# Designing an antibody Fv against a nuclear transport factor 2 family protein

The surface this antibody covers is a patch of helices, loops and strands, rich in arginine and lysine, on a nuclear transport factor 2 family protein from Methanocorpusculaceae. All structures and binding changes here come from a computational model, not from observation.

Target: MMKPPVQSEEEISKTLLSLLDAYETADIVGIQRYMSRDVDIHVHELNLRGCAAFFKIYHPEKITLSDFSVKTLGDVGWGYGTITRKNSVMHFSTVFKKKRNHEWKMVHLHLSDACL

Starting Fv: VH: EVQLVESGGGLVQPGGSLRLSCAASEITFNDGYMRWVRQAPGKGLEWVSDIYGKDSTSYADSVKGRFSISRDNSKNTMYLQMSDLRAEDTAVYYCARDRGLANGLLAVWGQGTTVTVSS VL: DIQMTQSPASLSASVGDRVTISCQASQDIDYDLNWYQHKPGRAPKLLIFDADYLLTGVPSRFSGSGSGTHFTLTISSLQPEDIATYYCLQTEDEPFTFGGGTKVEIK

Predicted structure:
Amino acid sequence: MMKPPVQSEEEISKTLLSLLDAYETADIVGIQRYMSRDVDIHVHELNLRGCAAFFKIYHPEKITLSDFSVKTLGDVGWGYGTITRKNSVMHFSTVFKKKRNHEWKMVHLHLSDACL
Amino acid sequence: EVQLVESGGGLVQPGGSLRLSCAASEITFNDGYMRWVRQAPGKGLEWVSDIYGKDSTSYADSVKGRFSISRDNSKNTMYLQMSDLRAEDTAVYYCARDRGLANGLLAVWGQGTTVTVSS
Amino acid sequence: DIQMTQSPASLSASVGDRVTISCQASQDIDYDLNWYQHKPGRAPKLLIFDADYLLTGVPSRFSGSGSGTHFTLTISSLQPEDIATYYCLQTEDEPFTFGGGTKVEIK
């Protein structure tokens, strides 16, 4: 008996939560496993191409996930949600890709300020 | 830090059975992969079996149908039930686990337990 | 199955020497290769994952490089405690497979 149709969405959500926890706790190994080497990250005016560029500005910080909605098609998942960091509430959109070994990795993240 | 300790190895005749155990030293996280890797005398490391979550299992072709991996989260323990043992199954058996939801990281290993299959 | 060919099978070097170990994959594995150190009577130890990410706590004299089908582990200045057998592991596709190992000794 195969699993419910939302299994991939649950896997992506768990991966995102694990990435946020790794981010907060300075778990560099975790961050490196949950993000693609070639991840694209957009935050305000910053455009970070690749994990190496991300680590040049990385500083551990608590990021709280408020909501997350994700859909999947094959090996691709895409979604959006809201996070809270230090002094701001931000909206995000994200794309994950599933590897042949069945791990989900973040390949794209866009963060923008939310209106309160 | 989490430590893994294997037990249950020993001397067994061909066709016999053994059950190996891998106990975690701390309260374990139950979401990730746990694995068995073996090393025959004078040989390299060989992947044997893994389990993800409750019952997502896989096995090397050389042991498929003879070995069964399982876990008991209430005891923080993984098992390898070996049946129909053969001389080529003689090895040191290591348990290993991945960090978090990783697949193939194998960040934590036990010290190994020795299985010898001989008449 | 993806086959991993590791070379050399063994080597001897002096303390302070630069040591390079190679691993070849039978097909493209992207960056999905780990390096392990295994000392007799001890648990194997992860050094490098995903070709070149150094695990926290591993000495900086260890480095990895490569992608696709050819990978290397380098020890920039060999130390006595680096006597071990080193294994690569591909994690691109199941079943995950190890290289045959490289035994490193001090002259």

H: and L: mark the binder's heavy and light chains, each numbered sequentially; target residues have no prefix. Each mutant is made from, and compared with, the parent sequence, meaning the best design so far.

## H:N103H and L:D32L

Problem: What would you expect if H:N103H and L:D32L were applied to the binder?

Solution: Expect much weaker binding, likely. In the parent, H:N103 in CDR-H3 hydrogen-bonds with R33 and N101, and L:D32 in CDR-L1 forms a salt bridge with K99. The model cannot place the mutant reliably. Leucine cannot pair with lysine and histidine may fit poorly, so either swap could be responsible.

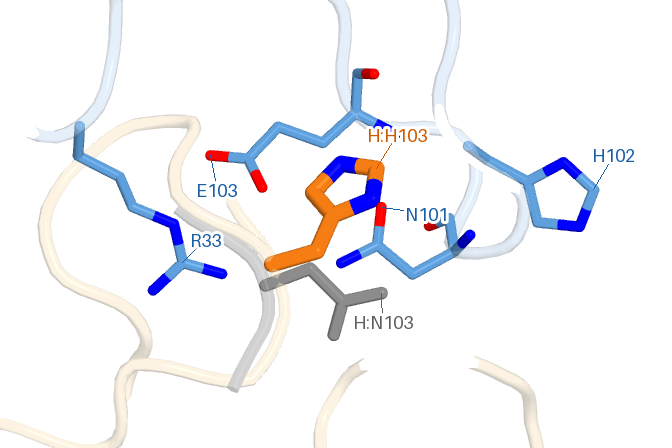
H:N103H near target R33, N101, H102 and E103, with the old side chain gray, the new one orange and target residues blue. Throughout, dashed lines are the polar contacts of just the one model drawn; a bond that most other predictions lack is treated as absent in the text.

## L:D50S

Problem: Would ordering L:D50S give me a better binder?

Solution: No, a far worse one is predicted. L:D50 in CDR-L2 forms salt bridges with R33 and K105, and its backbone hydrogen-bonds to R37. With serine, no dependable pose emerges, suggesting that this basic pocket needs the negative charge.

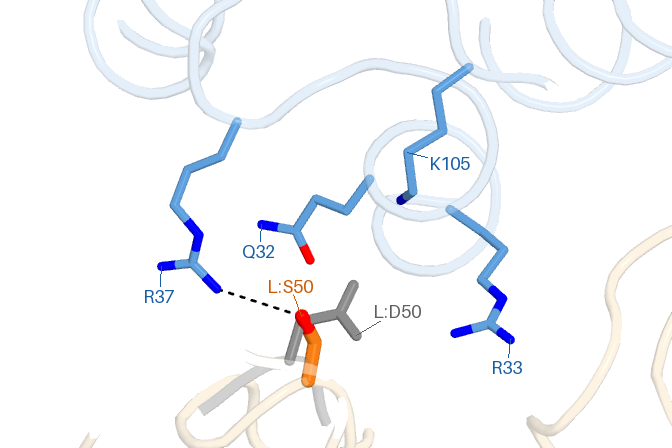
L:D50S near target Q32, R33, R37 and K105.

## H:G104L and H:L105Q

Problem: Does binding get worse or better with H:G104L and H:L105Q?

Solution: Much worse, the model predicts. In the parent's CDR-H3, H:G104 grazes R33 and H:L105 rests against it. The mutant's placement is uncertain. Leucine may crowd the space glycine leaves, or glutamine may be a poorer cushion for the arginine's hydrocarbon stem.

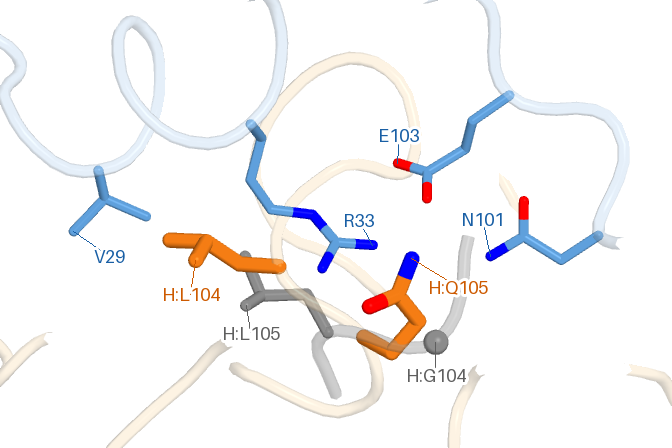
H:G104L and H:L105Q laid onto the parent's pose, near target V29, R33, N101 and E103.

## L:E92D

Problem: How does L:E92D compare with the parent sequence in affinity?

Solution: It is predicted to outperform the parent. This CDR-L3 residue keeps its salt bridge with R100 and its backbone hydrogen bond with N101, while giving up packing against R100. The contacts show no gain, though a shorter acid may hold the same charge pair with less flexibility. L:E92D is carried forward.

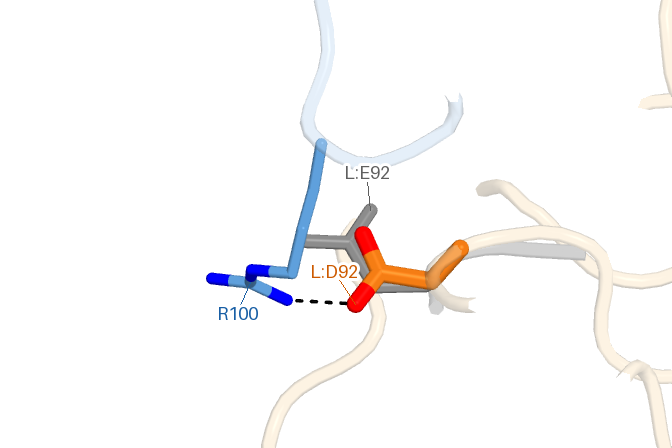
L:E92D beside target R100.

## H:L101P and L:L55M

Problem: What would you expect from H:L101P together with L:L55M?

Solution: Expect stronger binding, probably. H:L101 in CDR-H3 touches K14 and hydrogen-bonds through its backbone to Y34. Proline loses that bond but nestles against K14, T15, S18 and Y34, while H:N103 loses contact with E103. In CDR-L2, methionine covers V29 as leucine did. Proline may stiffen the loop helpfully, but neither swap is tested alone. Both join the parent sequence.

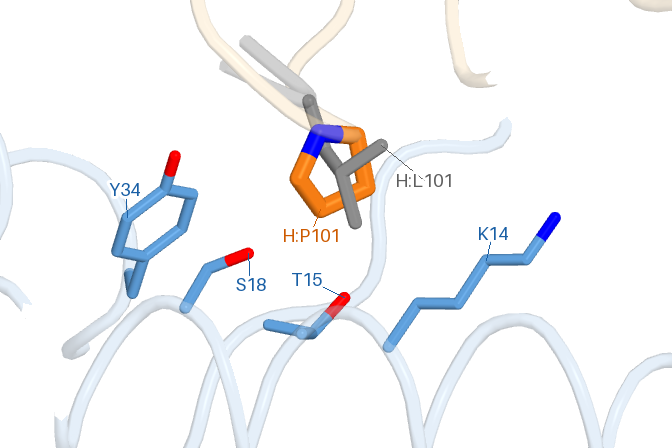
H:L101P near target K14, T15, S18 and Y34.

## H:S58E and L:F49L

Problem: Would ordering H:S58E with L:F49L improve my binder?

Solution: No, it is predicted to bind far worse. H:S58 in CDR-H2 touches M2, whereas glutamate finds no lasting partner. The framework residue L:F49 spans V29, Q32 and R33; leucine reaches only R33, and H:L105 loses its packing there. The aromatic ring plausibly supports this whole patch, although H:S58E may share the blame.

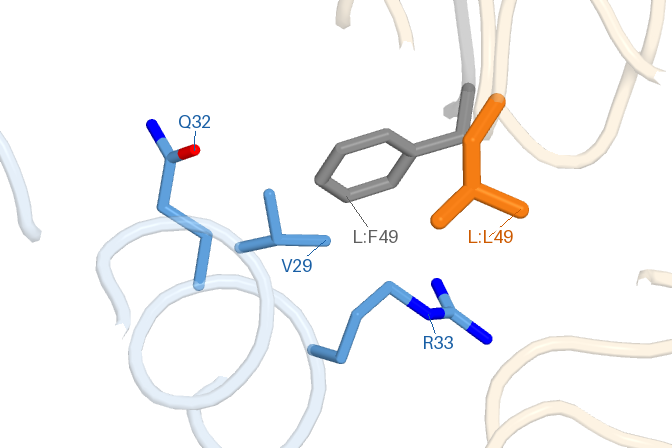
L:F49L near target V29, Q32 and R33.

## H:S56T

Problem: Can you tell me whether binding gets worse or better with H:S56T?

Solution: Most likely neither, by prediction. H:S56 in CDR-H2 hydrogen-bonds to the backbone of K3, and threonine makes no consistent contact. That bond, near the target's N-terminus, appears to contribute little. The parent sequence stays.

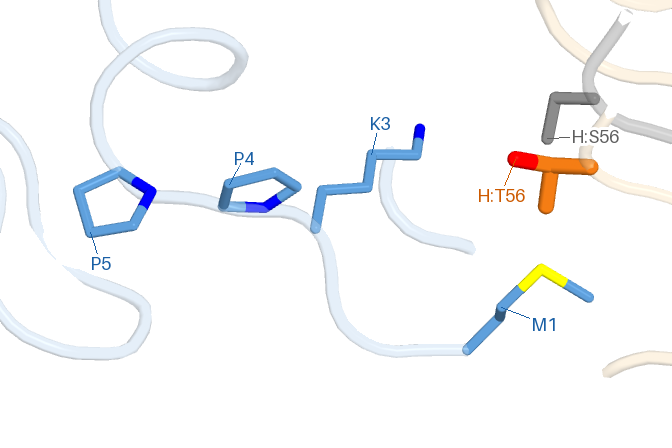
H:S56T near target M1, K3, P4 and P5.

## L:F96Y

Problem: How does the affinity of L:F96Y compare with the parent's?

Solution: Its predicted affinity falls far short. Either ring at this CDR-L3 position lies against N101, and the mutant even adds contact between H:A102 and E103. The contacts do not explain the drop; perhaps the added hydroxyl is buried without a partner.

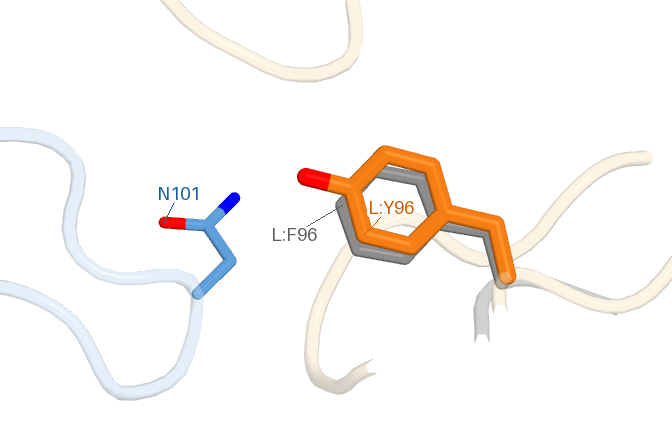
L:F96Y beside target N101.

## H:A102G and L:D93W

Problem: What would you expect if H:A102G and L:D93W were introduced?

Solution: Expect stronger binding, probably. H:A102 in CDR-H3 brushes R33, Y34 and E103; glycine brushes only R33 and E103. In CDR-L3, tryptophan replaces aspartate against R100, offering a broad ring of the kind arginine often favors.

Nearby, H:D98 gains a salt bridge with R33 but approaches the like-charged E103, and H:P101 trades T15 packing for a backbone hydrogen bond to Y34. H:N103 and L:D50 lose their bonds to R33. Glycine may let the loop resettle, but the credit cannot be divided. Both swaps are kept.

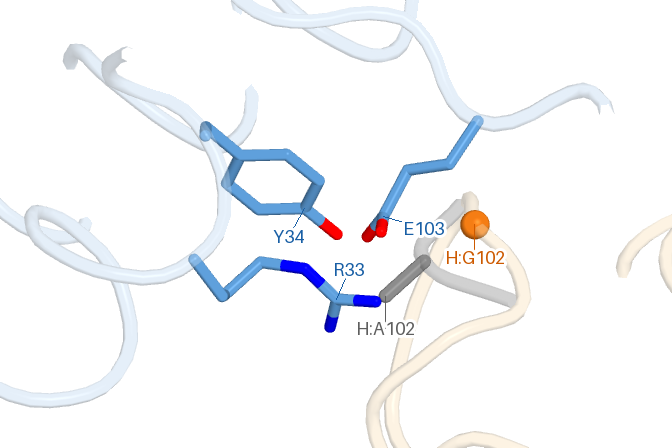
H:A102G near target R33, Y34 and E103.

## H:G104H and L:Y31Q

Problem: Would ordering H:G104H with L:Y31Q give me a better binder?

Solution: No, a worse one is predicted. Where H:G104 only skims the target, histidine packs and hydrogen-bonds with N101 and E103. In CDR-L1, glutamine keeps tyrosine's contact with R37 and adds a hydrogen bond. H:N103 gains contacts with Y34 and E103, but both it and L:D92 lose their bonds to the N101 backbone. The new contacts may displace more valuable ones.

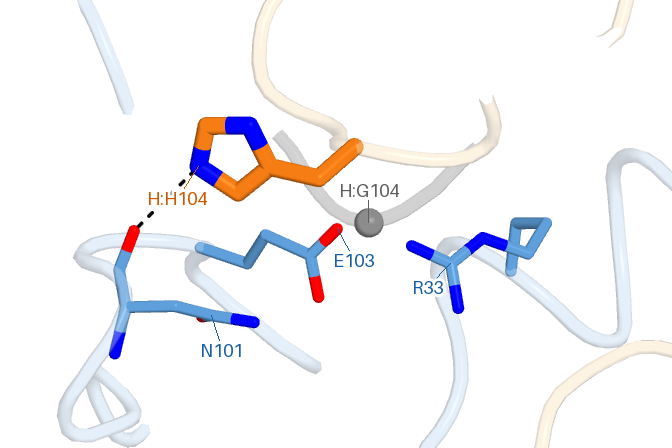
H:G104H near target R33, N101 and E103.

## L:Y31R

Problem: Does binding get worse or better with L:Y31R alone?

Solution: Most likely neither, according to the model. Arginine still leans on R37, but brings like charges together. Meanwhile, salt bridges appear between L:D30 and R100 and between L:D50 and K99, perhaps offsetting the repulsion. The parent keeps its tyrosine.

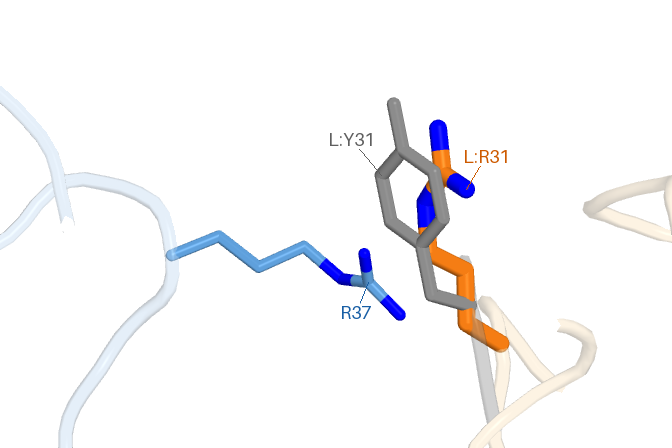
L:Y31R beside target R37.

## H:R99V and H:P101G

Problem: How does a mutant with H:R99V and H:P101G compare in affinity?

Solution: It is predicted to fall far short of the parent. H:R99 in CDR-H3 pairs with D27 and packs against V29; valine makes only a backbone hydrogen bond to R33. Glycine gives up proline's hold on K14 and S18 and scarcely reaches Y34. H:Y33 gains packing on H102, but that apparently cannot make up for a lost charge pair and a looser loop.

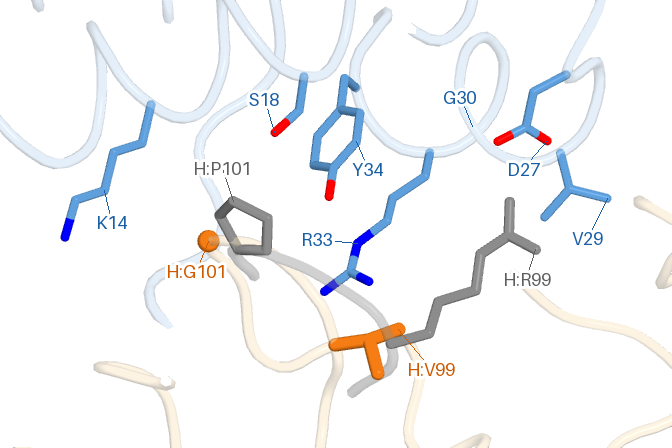
H:R99V and H:P101G near target K14, S18, D27, V29, R33 and Y34.

## H:Y33E and L:F49L

Problem: What would you expect from H:Y33E combined with L:F49L?

Solution: Expect much weaker binding, likely. In the parent, H:Y33 in CDR-H1 makes only glancing contact with H102, while L:F49 covers V29, Q32 and R33. The model finds no trustworthy pose for the mutant. This echoes the earlier L:F49L result, though the new glutamate could also do harm.

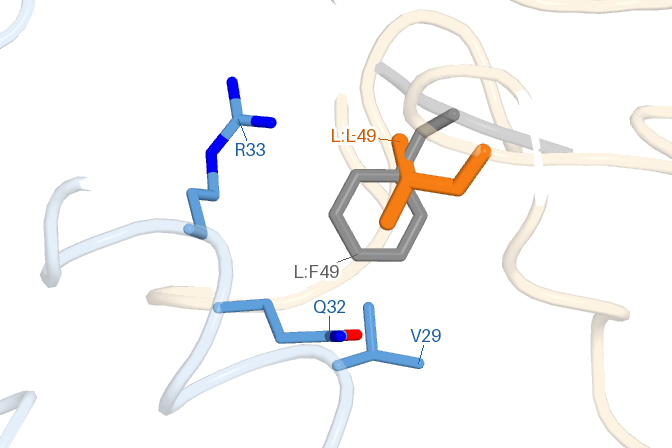
L:F49L near target V29, Q32 and R33.

## H:P101I and L:F49D

Problem: Would ordering H:P101I with L:F49D give me a better binder?

Solution: No, a far worse one is predicted. The swaps remove the proline lying against K14 and S18 and the ring covering V29, Q32 and R33, and the mutant cannot be placed with confidence. Branched isoleucine may reshape the loop, and aspartate, despite nearby R33, cannot supply a nonpolar face.

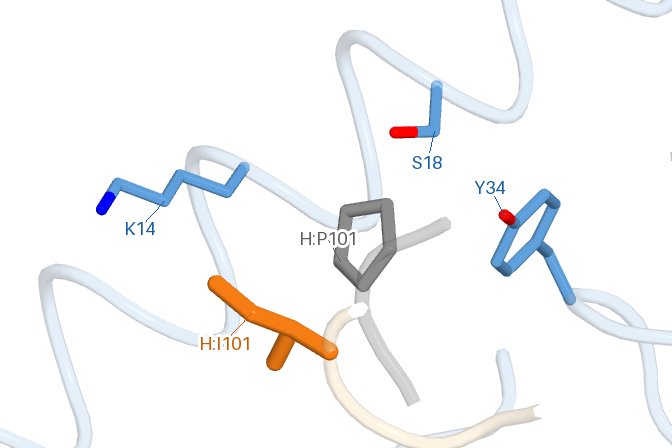
H:P101I near target K14, S18 and Y34.

## The resulting design

The best design carries H:L101P, H:A102G, L:L55M, L:E92D and L:D93W. It is predicted to bind far better than the start, with a confidently modelled interface.

Final Fv: VH: EVQLVESGGGLVQPGGSLRLSCAASEITFNDGYMRWVRQAPGKGLEWVSDIYGKDSTSYADSVKGRFSISRDNSKNTMYLQMSDLRAEDTAVYYCARDRGPGNGLLAVWGQGTTVTVSS VL: DIQMTQSPASLSASVGDRVTISCQASQDIDYDLNWYQHKPGRAPKLLIFDADYLMTGVPSRFSGSGSGTHFTLTISSLQPEDIATYYCLQTDWEPFTFGGGTKVEIK

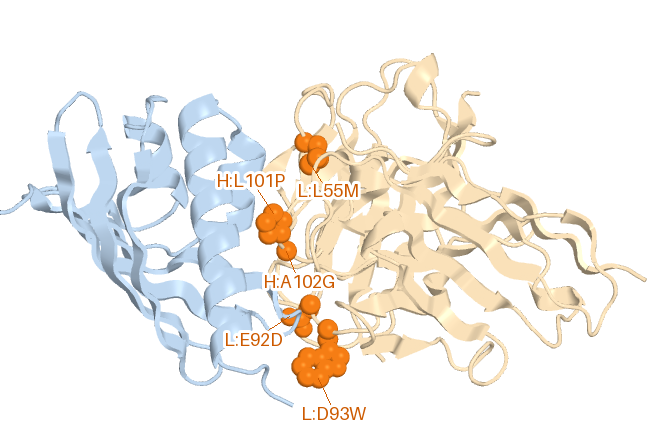
The whole final complex, with the target pale blue, the binder pale orange and side chains that differ from the start as orange spheres.

## What this target wants

The predictions favor acids facing the target's basic residues: L:D50 at K105, L:D32 at K99, L:D52 at R37, L:D92 at R100 and H:D98 at R33. The evidence is most direct at L:D50 and at L:D92, where aspartate beats glutamate. H:R99 supplies the opposite charge for D27.

They also favor nonpolar cover over V29 and R33, from L:F49 and H:L105, with L:M55 beside V29. Every mutant lacking L:F49 fares far worse in the model, though each carries another swap. H:P101 against K14 and S18, H:G102 and L:W93 on R100 all arrive in favorable pairs.

Around N101, the predictions favor keeping L:F96 and the hydrogen bonds from H:N103 and L:D92. Avoid tyrosine at L:F96 and serine at L:D50, and be wary of bulk at H:G104. H:S56 and L:Y31 look more tolerant, accepting threonine and arginine respectively with little predicted change.